Designing a minibinder against a class I SAM-dependent methyltransferase

A methionine projects from a helix in the middle of this site, with a nonpolar stretch to one side and several arginines to the other. The target is a class I SAM-dependent methyltransferase from the Terrabacteria group, possibly a single domain of it, and the binder is a helical protein of 63 residues. All structures here are models, and every verdict on binding comes from computation rather than experiment.

Target sequence: MDEIRADFDRIARLSTRERWDHNNHYHRYLLKHAPRRCELALDIGCGAGEFTRLLAARSHRVLALDLSPEMIRIARQCSAGCTNIDYRVADVMQCALEEGAYDCIASIATWHHLPFAEIARKVRRAIRPGGGLLVLDLFQGSRADRVMSALAVPVNIGMRLVRGQGLRVPAEIRAAWDAHGRHDTYLTFAEVRRLCAAELPGAIIRRHFFWRYSLVWRKPAGDAG

Starting binder: MKKYSPEEEALVDWMIKQAFKFLKSGELSEEEMGEVYEYMLDNYLSERSEKYFLEQYEEVKNR

Folding the sequences together gives this model.
């Protein structure tokens, strides 16, 4: 028990960027809703480029933005075998995004740093008709979210045991160990829903484990902007 | 729609029962149970377990 607790304490001190880069569970969910093929995709807040590389596998070109020069340096190193990714140090709020240019725009763990309504309007204009927006981020967890997250741990372990999948900690629980990002300011889930209804009509919003939500929005094919 | 073995359904039923224990103890409010429902609908509920959840909620409301 003490060794296990000490391991969790050490893991909890790891960088937030590494925790998000290892969340393959959420990446597969987002890609399920991504266009199968893209001419041009945008990754806002790309970090070390793990999701960027997944987008690149289905895209002619990917533009990837992050405010951190260090993260961009790491992303370029990790993407040495990818020739179709353009990594840039940039603030997306200060960039001009060409209207209707993007088949897919994605943002993981960055959206909560941006003014929601403003960035939503910006990406709505930049996405081509029929294109899509994919967001995965945190919200301000409620008491209900805390209770249900605590119950999810034994239930998800039990599901693996019943399915014969061993005692390995499930990916969604491993991602939950990175919950220490609560120092940032987050919207409540109700606020996310309200802002999406106003700015991204028809968006599909889901609650995931440990105060995470996904946002999937498809721009209507007849909406030239 | 999720499709579960009987053992998987039992795990989801256990989760539902724990959530309703928190409601009965006052540690969760009725409003907060709406959030619990949304959480479980997104991540756990099958057609059968959703019916079970809603039946439990109606029983609490009718006391």
């Amino acid at each position: 028990m003490d060794e296990i607790r000490a391991d969790f304490d050490r893991i909890a001190r790891l960088s937030t960027r590494e925790r998000w880069d290892h969340n393959n569970h959420y990446h597969r969910y987002l890609l399920k809703h991504a266009p199968r093929r893209c001419e041009l995709a945008l990754d806002i807040g790309c970090g070390a480029g793990e999701f960027t590389r997944l987008l690149a596998a289905r895209s002619h070109r990917v533009l990837a933005l992050d405010l951190s020069p260090e993260m961009i340096r790491i992303a370029r190193q990790c993407s040495a075998g990818c020739t179709n990714i353009d990594y840039r140090v940039a603030d997306v709020m200060q960039c001009a995004l060409e209207e209707g240019a993007y088949d897919c725009i994605a943002s993981i763990a960055t959206w909560h740093h941006l003014p929601f309504a403003e960035i939503a309007r910006k990406v709505r204009r930049a996405i081509r008709p029929g294109g899509g927006l994919l967001v995965l981020d945190l919200f301000q967890g409620s008491r209900a979210d805390r209770v249900m997250s605590a119950l999810a741990v034994p239930v998800n372990i039990g599901m693996r045991l019943v399915r014969g999948q061993g005692l390995r900690v499930p990916a969604e629980i491993r991602a939950a160990w990175d919950a220490h990002g609560r120092h940032d300011t987050y919207l409540t889930f109700a606020e996310v829903r309200r802002l999406c209804a106003a700015e991204l009509p028809g968006a599909i919003i889901r609650r995931h484990f440990f105060w995470r939500y996904s946002l999937v929005w498809r721009k209507p094919a007849g909406d030239a902007g | 729609m999720k499709k579960y073995s009987p053992e998987e359904e039992a795990l989801v039923d256990w989760m539902i029962k724990q959530a309703f224990k928190f409601l009965k103890s006052g540690e969760l409010s009725e409003e907060e149970m709406g959030e619990v429902y949304e959480y479980m609908l997104d991540n756990y509920l099958s057609e059968r377990s959703e019916k079970y959840f809603l039946e439990q909620y109606e029983e609490v409301k009718n006391r």

That methionine is the target's Met148. The binder's first helix lies along the target's helical surface from Val147 to Arg163. Its second helix crosses Met148 and reaches a target strand bearing Arg206, Arg207, His208 and Phe209. Each trial alters the working design, the best binder so far. Residues numbered above 63 always belong to the target.

Trial 1. S29T+Y39L is predicted to strengthen binding. In the binder's second helix, Tyr39 rests on the target's Met148, Arg207 and Phe209. Leucine keeps all three and adds Asp145 and His208, while the binder's Met15, Ala19 and Phe22 gain contacts too. Thr29, in a loop, only grazes Arg143. The smaller side chain at 39 plausibly lets both helices settle closer, although the two changes are not separated. Both enter the working design.

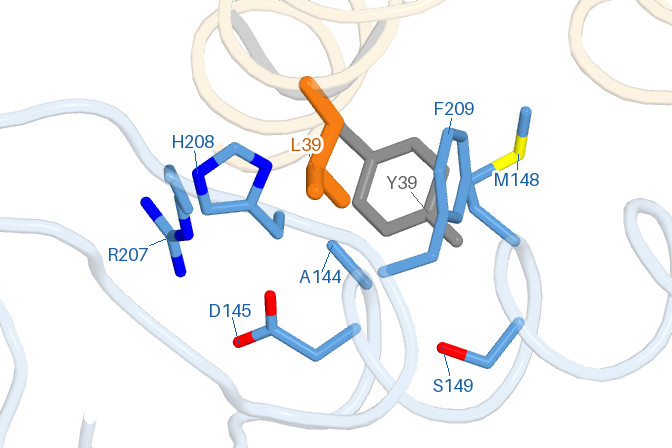
Y39L beside target Met148, Arg207 and Phe209, with the old side chain gray, the new one orange and target residues blue. Throughout, dashed lines are the polar contacts of just the one model drawn; some don't hold up in repeat predictions, and the text doesn't count them.

Trial 2. With E35Y, predicted binding is reduced. Glu35 of the second helix makes a hydrogen bond to the target's Ser142 and a salt bridge to Arg207, but sits near the like-charged Asp145. Tyrosine replaces that repulsion with a hydrogen bond to Asp145, yet gives up both original polar links. These appear to be worth more, and Glu35 stays.

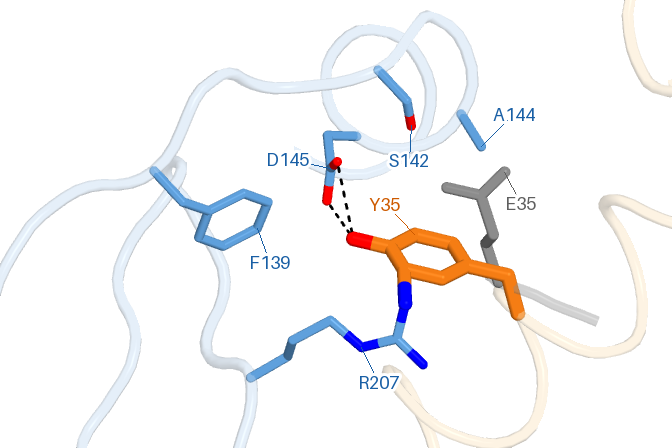
E35Y with target Ser142, Ala144, Asp145 and Arg207.

Trial 3. Predicted affinity decreases with L28A+E32M. Alanine is too short to keep the contact that the binder's loop residue Leu28 makes with the target's Val147. Methionine cannot reproduce the salt bridge from Glu32 to Arg143, and the backbone hydrogen bond from binder Glu27 to that arginine also disappears. Either change could be responsible, and neither is kept.

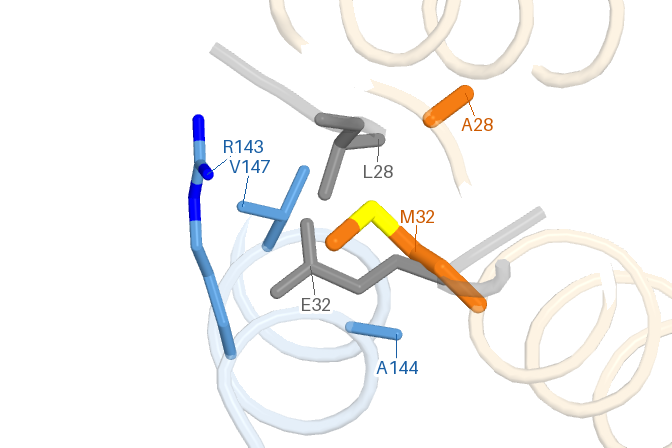
L28A+E32M with target Arg143, Ala144 and Val147.

Trial 4. F22M+L39Y is computed to be unfavorable. Phe22, in the first helix, spans the target's Val147 and Leu151, whereas methionine reaches only Val147. Tyrosine at 39 retains Met148 and Arg207 but loses Asp145, His208 and Phe209. The binder's Met15, Ala19 and Leu28 also shed contacts, suggesting a looser fit overall, and the pair is dropped.

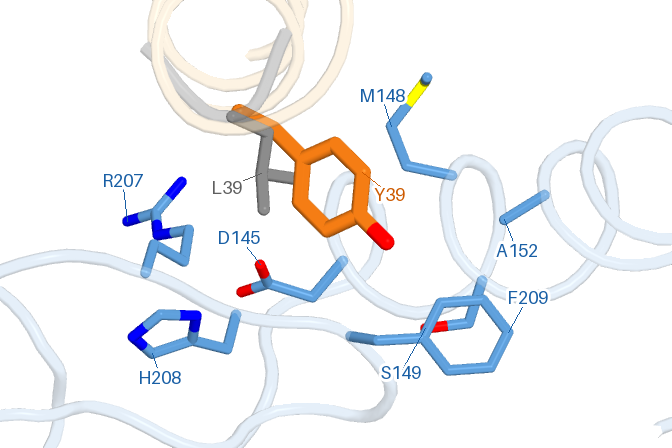
L39Y with target Asp145, Met148, Arg207, His208 and Phe209.

Trial 5. M15Q is predicted to stabilize the complex. Met15, midway along the first helix, touches the target's Met148, Leu151, Ala152, Val155 and Phe209. Glutamine gives up Ala152 and Phe209 but forms a hydrogen bond to the backbone of Met148. Even a nonpolar helix has polar backbone atoms, and an amide that reaches one while still lying against its neighbors probably repays the lost packing. Gln15 is carried forward.

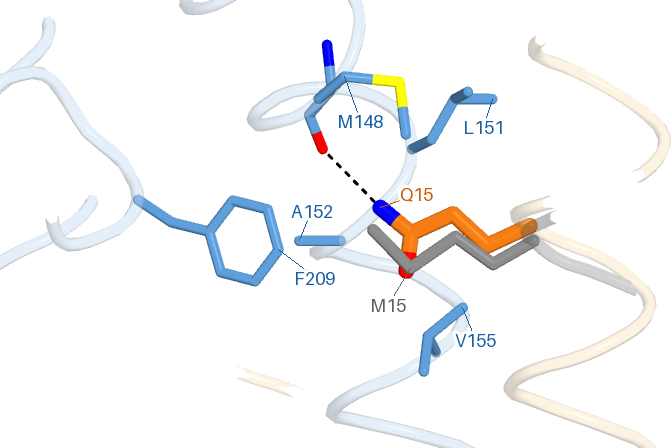
M15Q among target Met148, Leu151, Ala152, Val155 and Phe209.

Trial 6. After E7F, predicted binding is essentially unchanged. Glu7, near the start of the first helix, touches the target's Val162, and phenylalanine does the same. The binder's Tyr44 picks up Met159, but the ring itself finds no new partner at this edge of the site. The working design keeps Glu7.

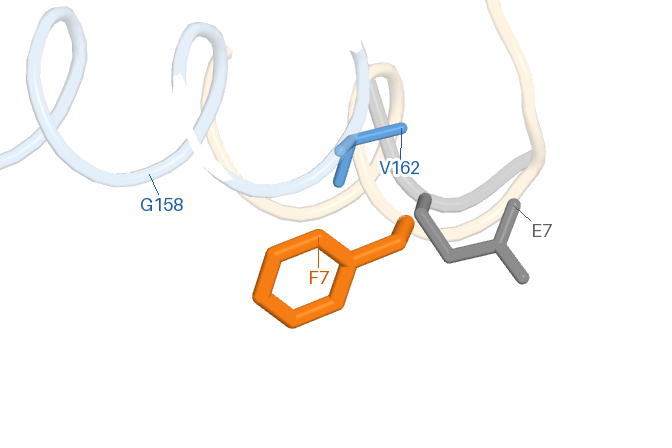
E7F near target Gly158 and Val162.

Trial 7. E8W+Y44F is predicted to weaken binding sharply. The variant cannot be placed reliably on the target, so only the old contacts can guide us. Glu8, in the first helix, lies against the target's Met159 and Val162 and pairs with Arg163, while Tyr44, in the second, covers Val155 and Phe209. Tryptophan removes a charge and adds bulk, and phenylalanine removes only a hydroxyl, so the former is the likelier cause. Both are discarded.

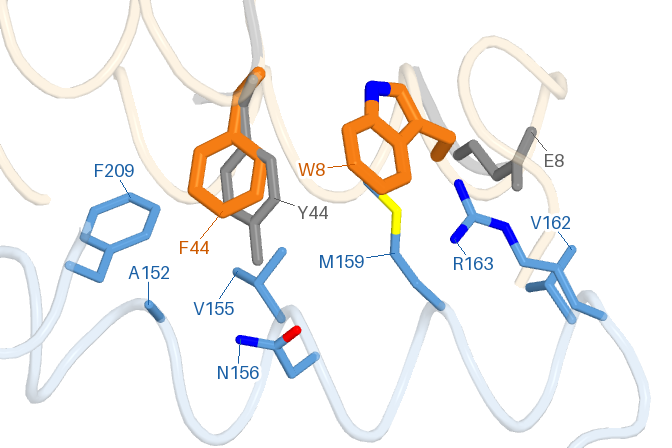
E8W+Y44F laid onto the earlier design's pose, with target Val155, Met159, Val162, Arg163 and Phe209.

Trial 8. For E32Q+N43Y, predicted affinity decreases greatly. Again no trustworthy binding pose emerges. Neutral glutamine cannot keep the salt bridge from Glu32 to the target's Arg143. Asn43, late in the second helix, hydrogen-bonds to the backbone of Arg207 and touches Phe209, a close approach that a tyrosine ring may be unable to make. The blame cannot be divided, and neither change stays.

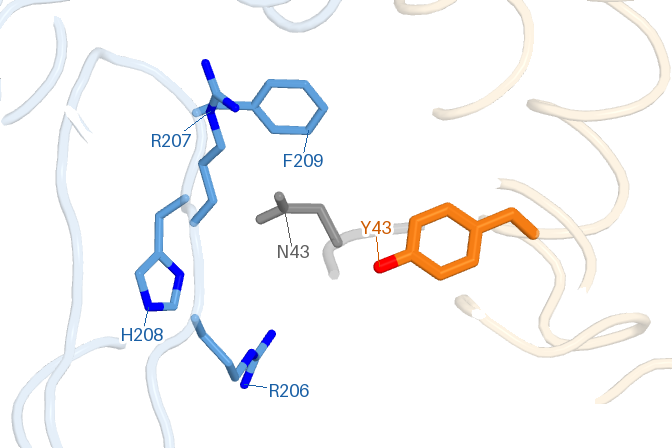
N43Y laid onto the earlier design's pose, beside target Arg206, Arg207, His208 and Phe209.

Trial 9. L28N+E38D is predicted to destabilize the complex. Asn28 trades leucine's contact with the target's Val147 for a hydrogen bond to Arg143. In the second helix, Glu38 bridges both Arg193 and Arg207 and touches Phe189, but aspartate, one carbon shorter, reaches only Arg207. The binder's Gln15 also loses its hydrogen bond. Reach may matter as much as charge here, and the pair is set aside.

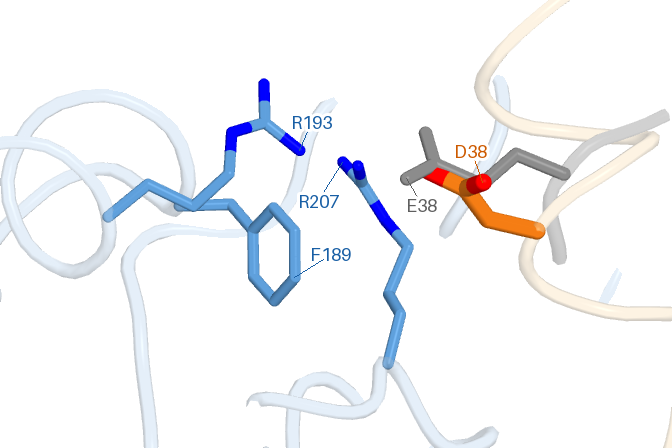
E38D with target Phe189, Arg193 and Arg207.

Trial 10. Predicted binding is greatly reduced by Q15A+L28P. Ala15 retains neither glutamine's hydrogen bond nor its packing on the target's Met148, Leu151 and Val155. Pro28 loses Val147 and may also constrain the binder's loop. The binder shifts on the target, perhaps because two supports go at once, and the working design stands.

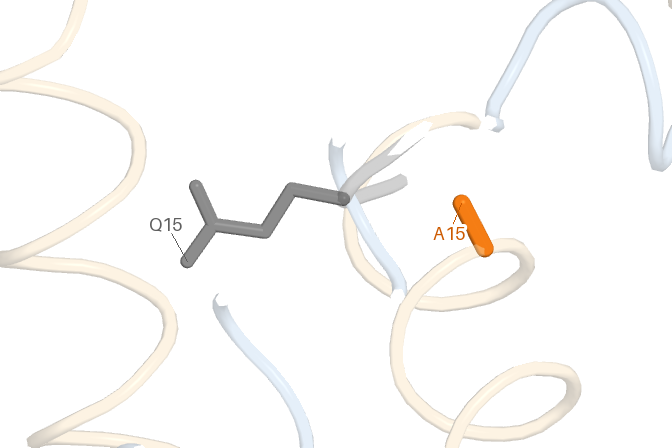
Q15A, with the old binder laid onto the new pose and no target residue close enough to draw.

Trial 11. Q18M leaves predicted affinity about where it was. Gln18 of the first helix leans on the target's Leu151, and methionine makes the same contact. Greater hydrophobicity seems to buy little when the side chain reaches nothing new, so Gln18 remains.

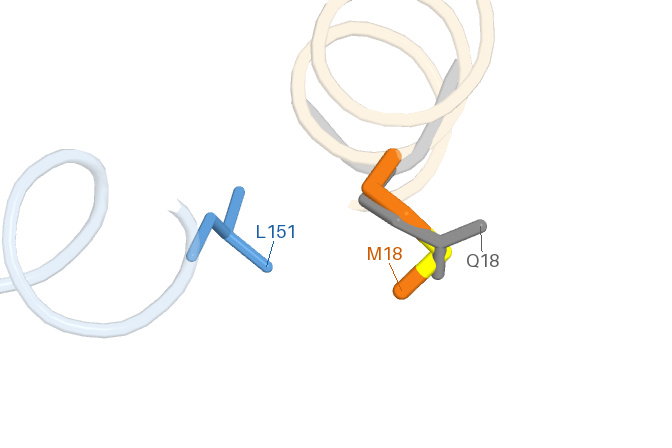
Q18M beside target Leu151.

Trial 12. K17I+L39Y is computed to be strongly unfavorable. Neither lysine nor isoleucine at 17, in the first helix, has a lasting target contact. Tyr39 again loses the target's His208 and Phe209, the binder's Ala19 leaves Met148, and the Gln15 hydrogen bond breaks. Together with trial 4, this suggests that tyrosine is too bulky here, though Ile17 could affect the binder's own fold. Neither is adopted.

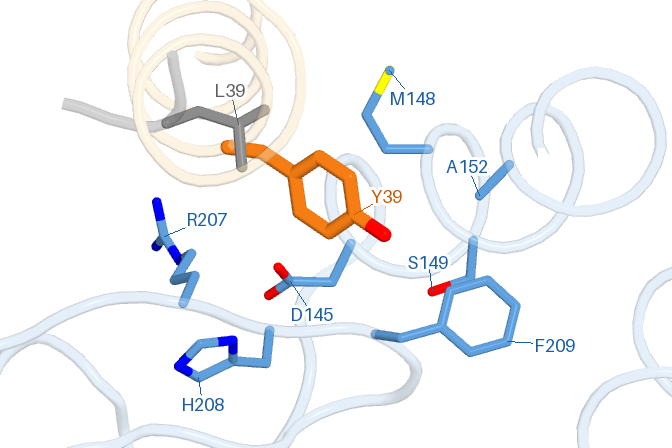
L39Y with target Met148, Ala152, Arg207, His208 and Phe209.

Trial 13. With L39D, predicted affinity decreases steeply. No dependable pose is found. Leu39 fills the space between the target's Met148, Arg207, His208 and Phe209. Aspartate would put a charge against nonpolar side chains and near Asp145, a cost that the nearby arginine apparently cannot offset. Leu39 stays.

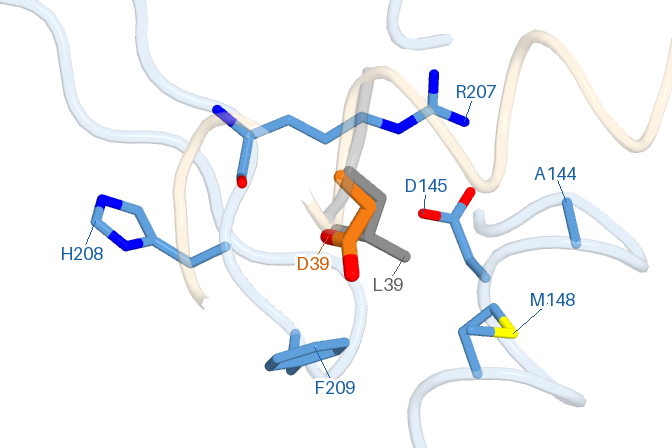
L39D laid onto the earlier design's pose, among target Asp145, Met148, Arg207 and Phe209.

Trial 14. R63K makes no appreciable difference to predicted binding. The binder's last residue keeps its positive charge, and neither side chain engages the target. The change is not retained.

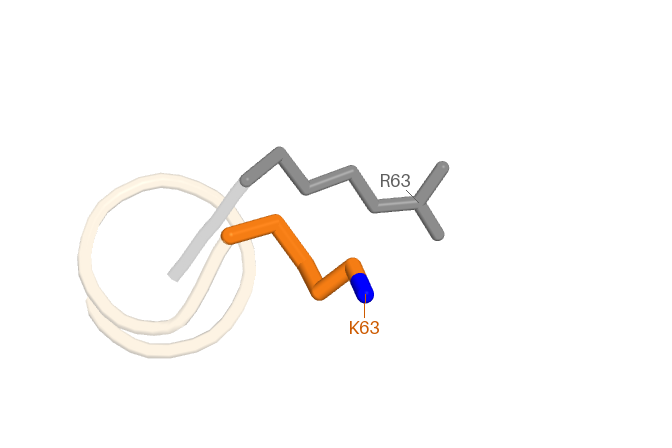
R63K, with no target residue near enough to draw.

Trial 15. V60Y is computed to be neutral. Position 60 is in the binder's third helix, away from the interface, and even the larger tyrosine finds no target partner. Val60 remains.

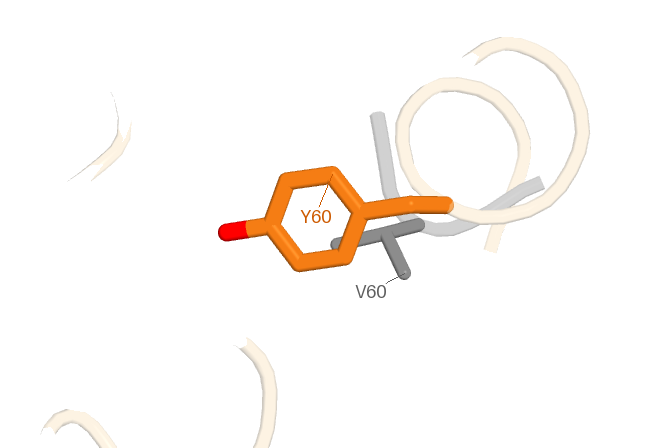
V60Y, with no target residue within drawing range.

Trial 16. Predicted binding is about the same with Y4F+Y44F. In the binder's opening loop, Phe4 touches the target's Met159 just as tyrosine does. Phe44 keeps Val155 and Phe209 and adds Met159. Both hydroxyls seem dispensable, which further implicates E8W in trial 7. The working design keeps its tyrosines.

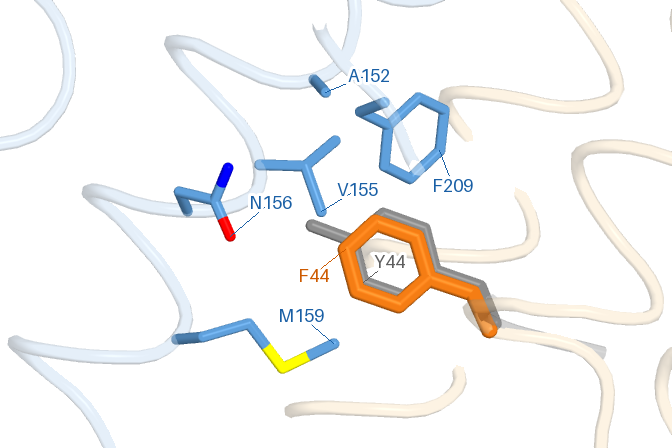
Y44F with target Val155, Asn156, Met159 and Phe209.

Trial 17. F22H+L28V is predicted to weaken binding. Both binder positions touch the target's Val147 before and after, so the contacts do not explain the result well. A more polar ring and a shorter branched side chain may simply cover the valine less effectively. Both changes are dropped.

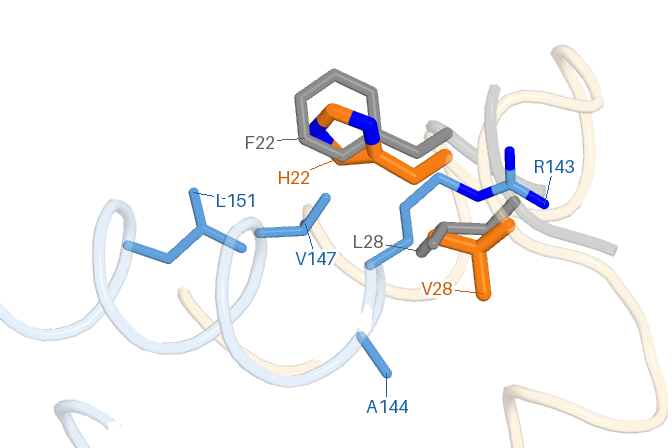
F22H+L28V with target Arg143, Ala144, Val147 and Leu151.

Trial 18. With E7F+L45Y, predicted binding is improved. Phe7 touches the target's Val162 as glutamate does, and loop position 45 has no stable target contact with either side chain. Elsewhere, binder Leu11 gains Val155, Gln15 gains Ala152 and Leu39 gains Asp145, while Ala19 loses Met148 and Leu39 loses His208. Since E7F alone is neutral in trial 6, Tyr45 or the combination may act indirectly by adjusting how the helices sit. Both are kept.

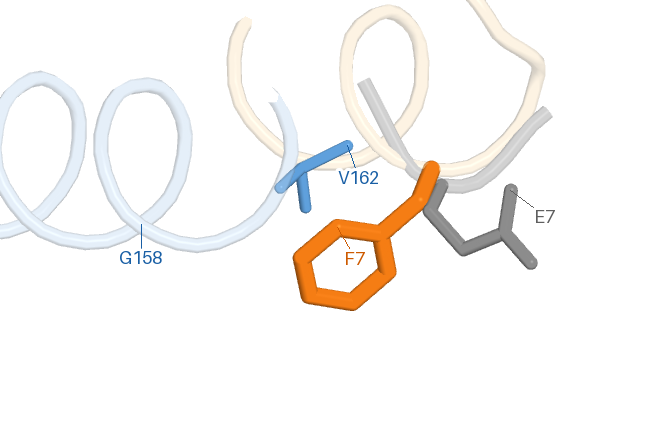
E7F beside target Gly158 and Val162.

The best design carries E7F+M15Q+S29T+Y39L+L45Y. Its modelled interface is a confident one, and its predicted binding is greatly improved over the start.

Final binder: MKKYSPFEEALVDWQIKQAFKFLKSGELTEEEMGEVYELMLDNYYSERSEKYFLEQYEEVKNR

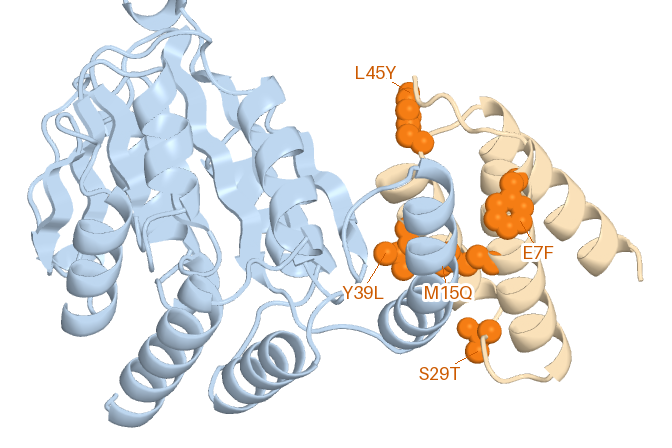
The final complex, with the target pale blue, the binder pale orange and side chains that differ from the start as orange spheres.

What does this target want? At the center, the predictions favor a compact nonpolar side chain, leucine, at binder position 39 between the target's Met148 and Phe209, and glutamine at 15 to bond with the Met148 backbone. Along the target helix, the models retain nonpolar cover from binder Leu11, Trp14, Phe22, Leu28 and Val36, with an aromatic ring at 44.

Around this core, the predictions favor glutamates at binder positions 8, 32, 35 and 38, facing the target's Arg163, Arg143, Arg207 and Arg193, with binder Asp42 and Asn43 bonding to the strand backbone. Much of this evidence comes from paired changes. The predictions argue against aspartate or tyrosine at 39, against trimming 15 or 28, and against neutralizing or shortening those glutamates. Binder positions 18, 60 and 63 appear tolerant, and added hydrophobic bulk by itself brings no dependable predicted gain.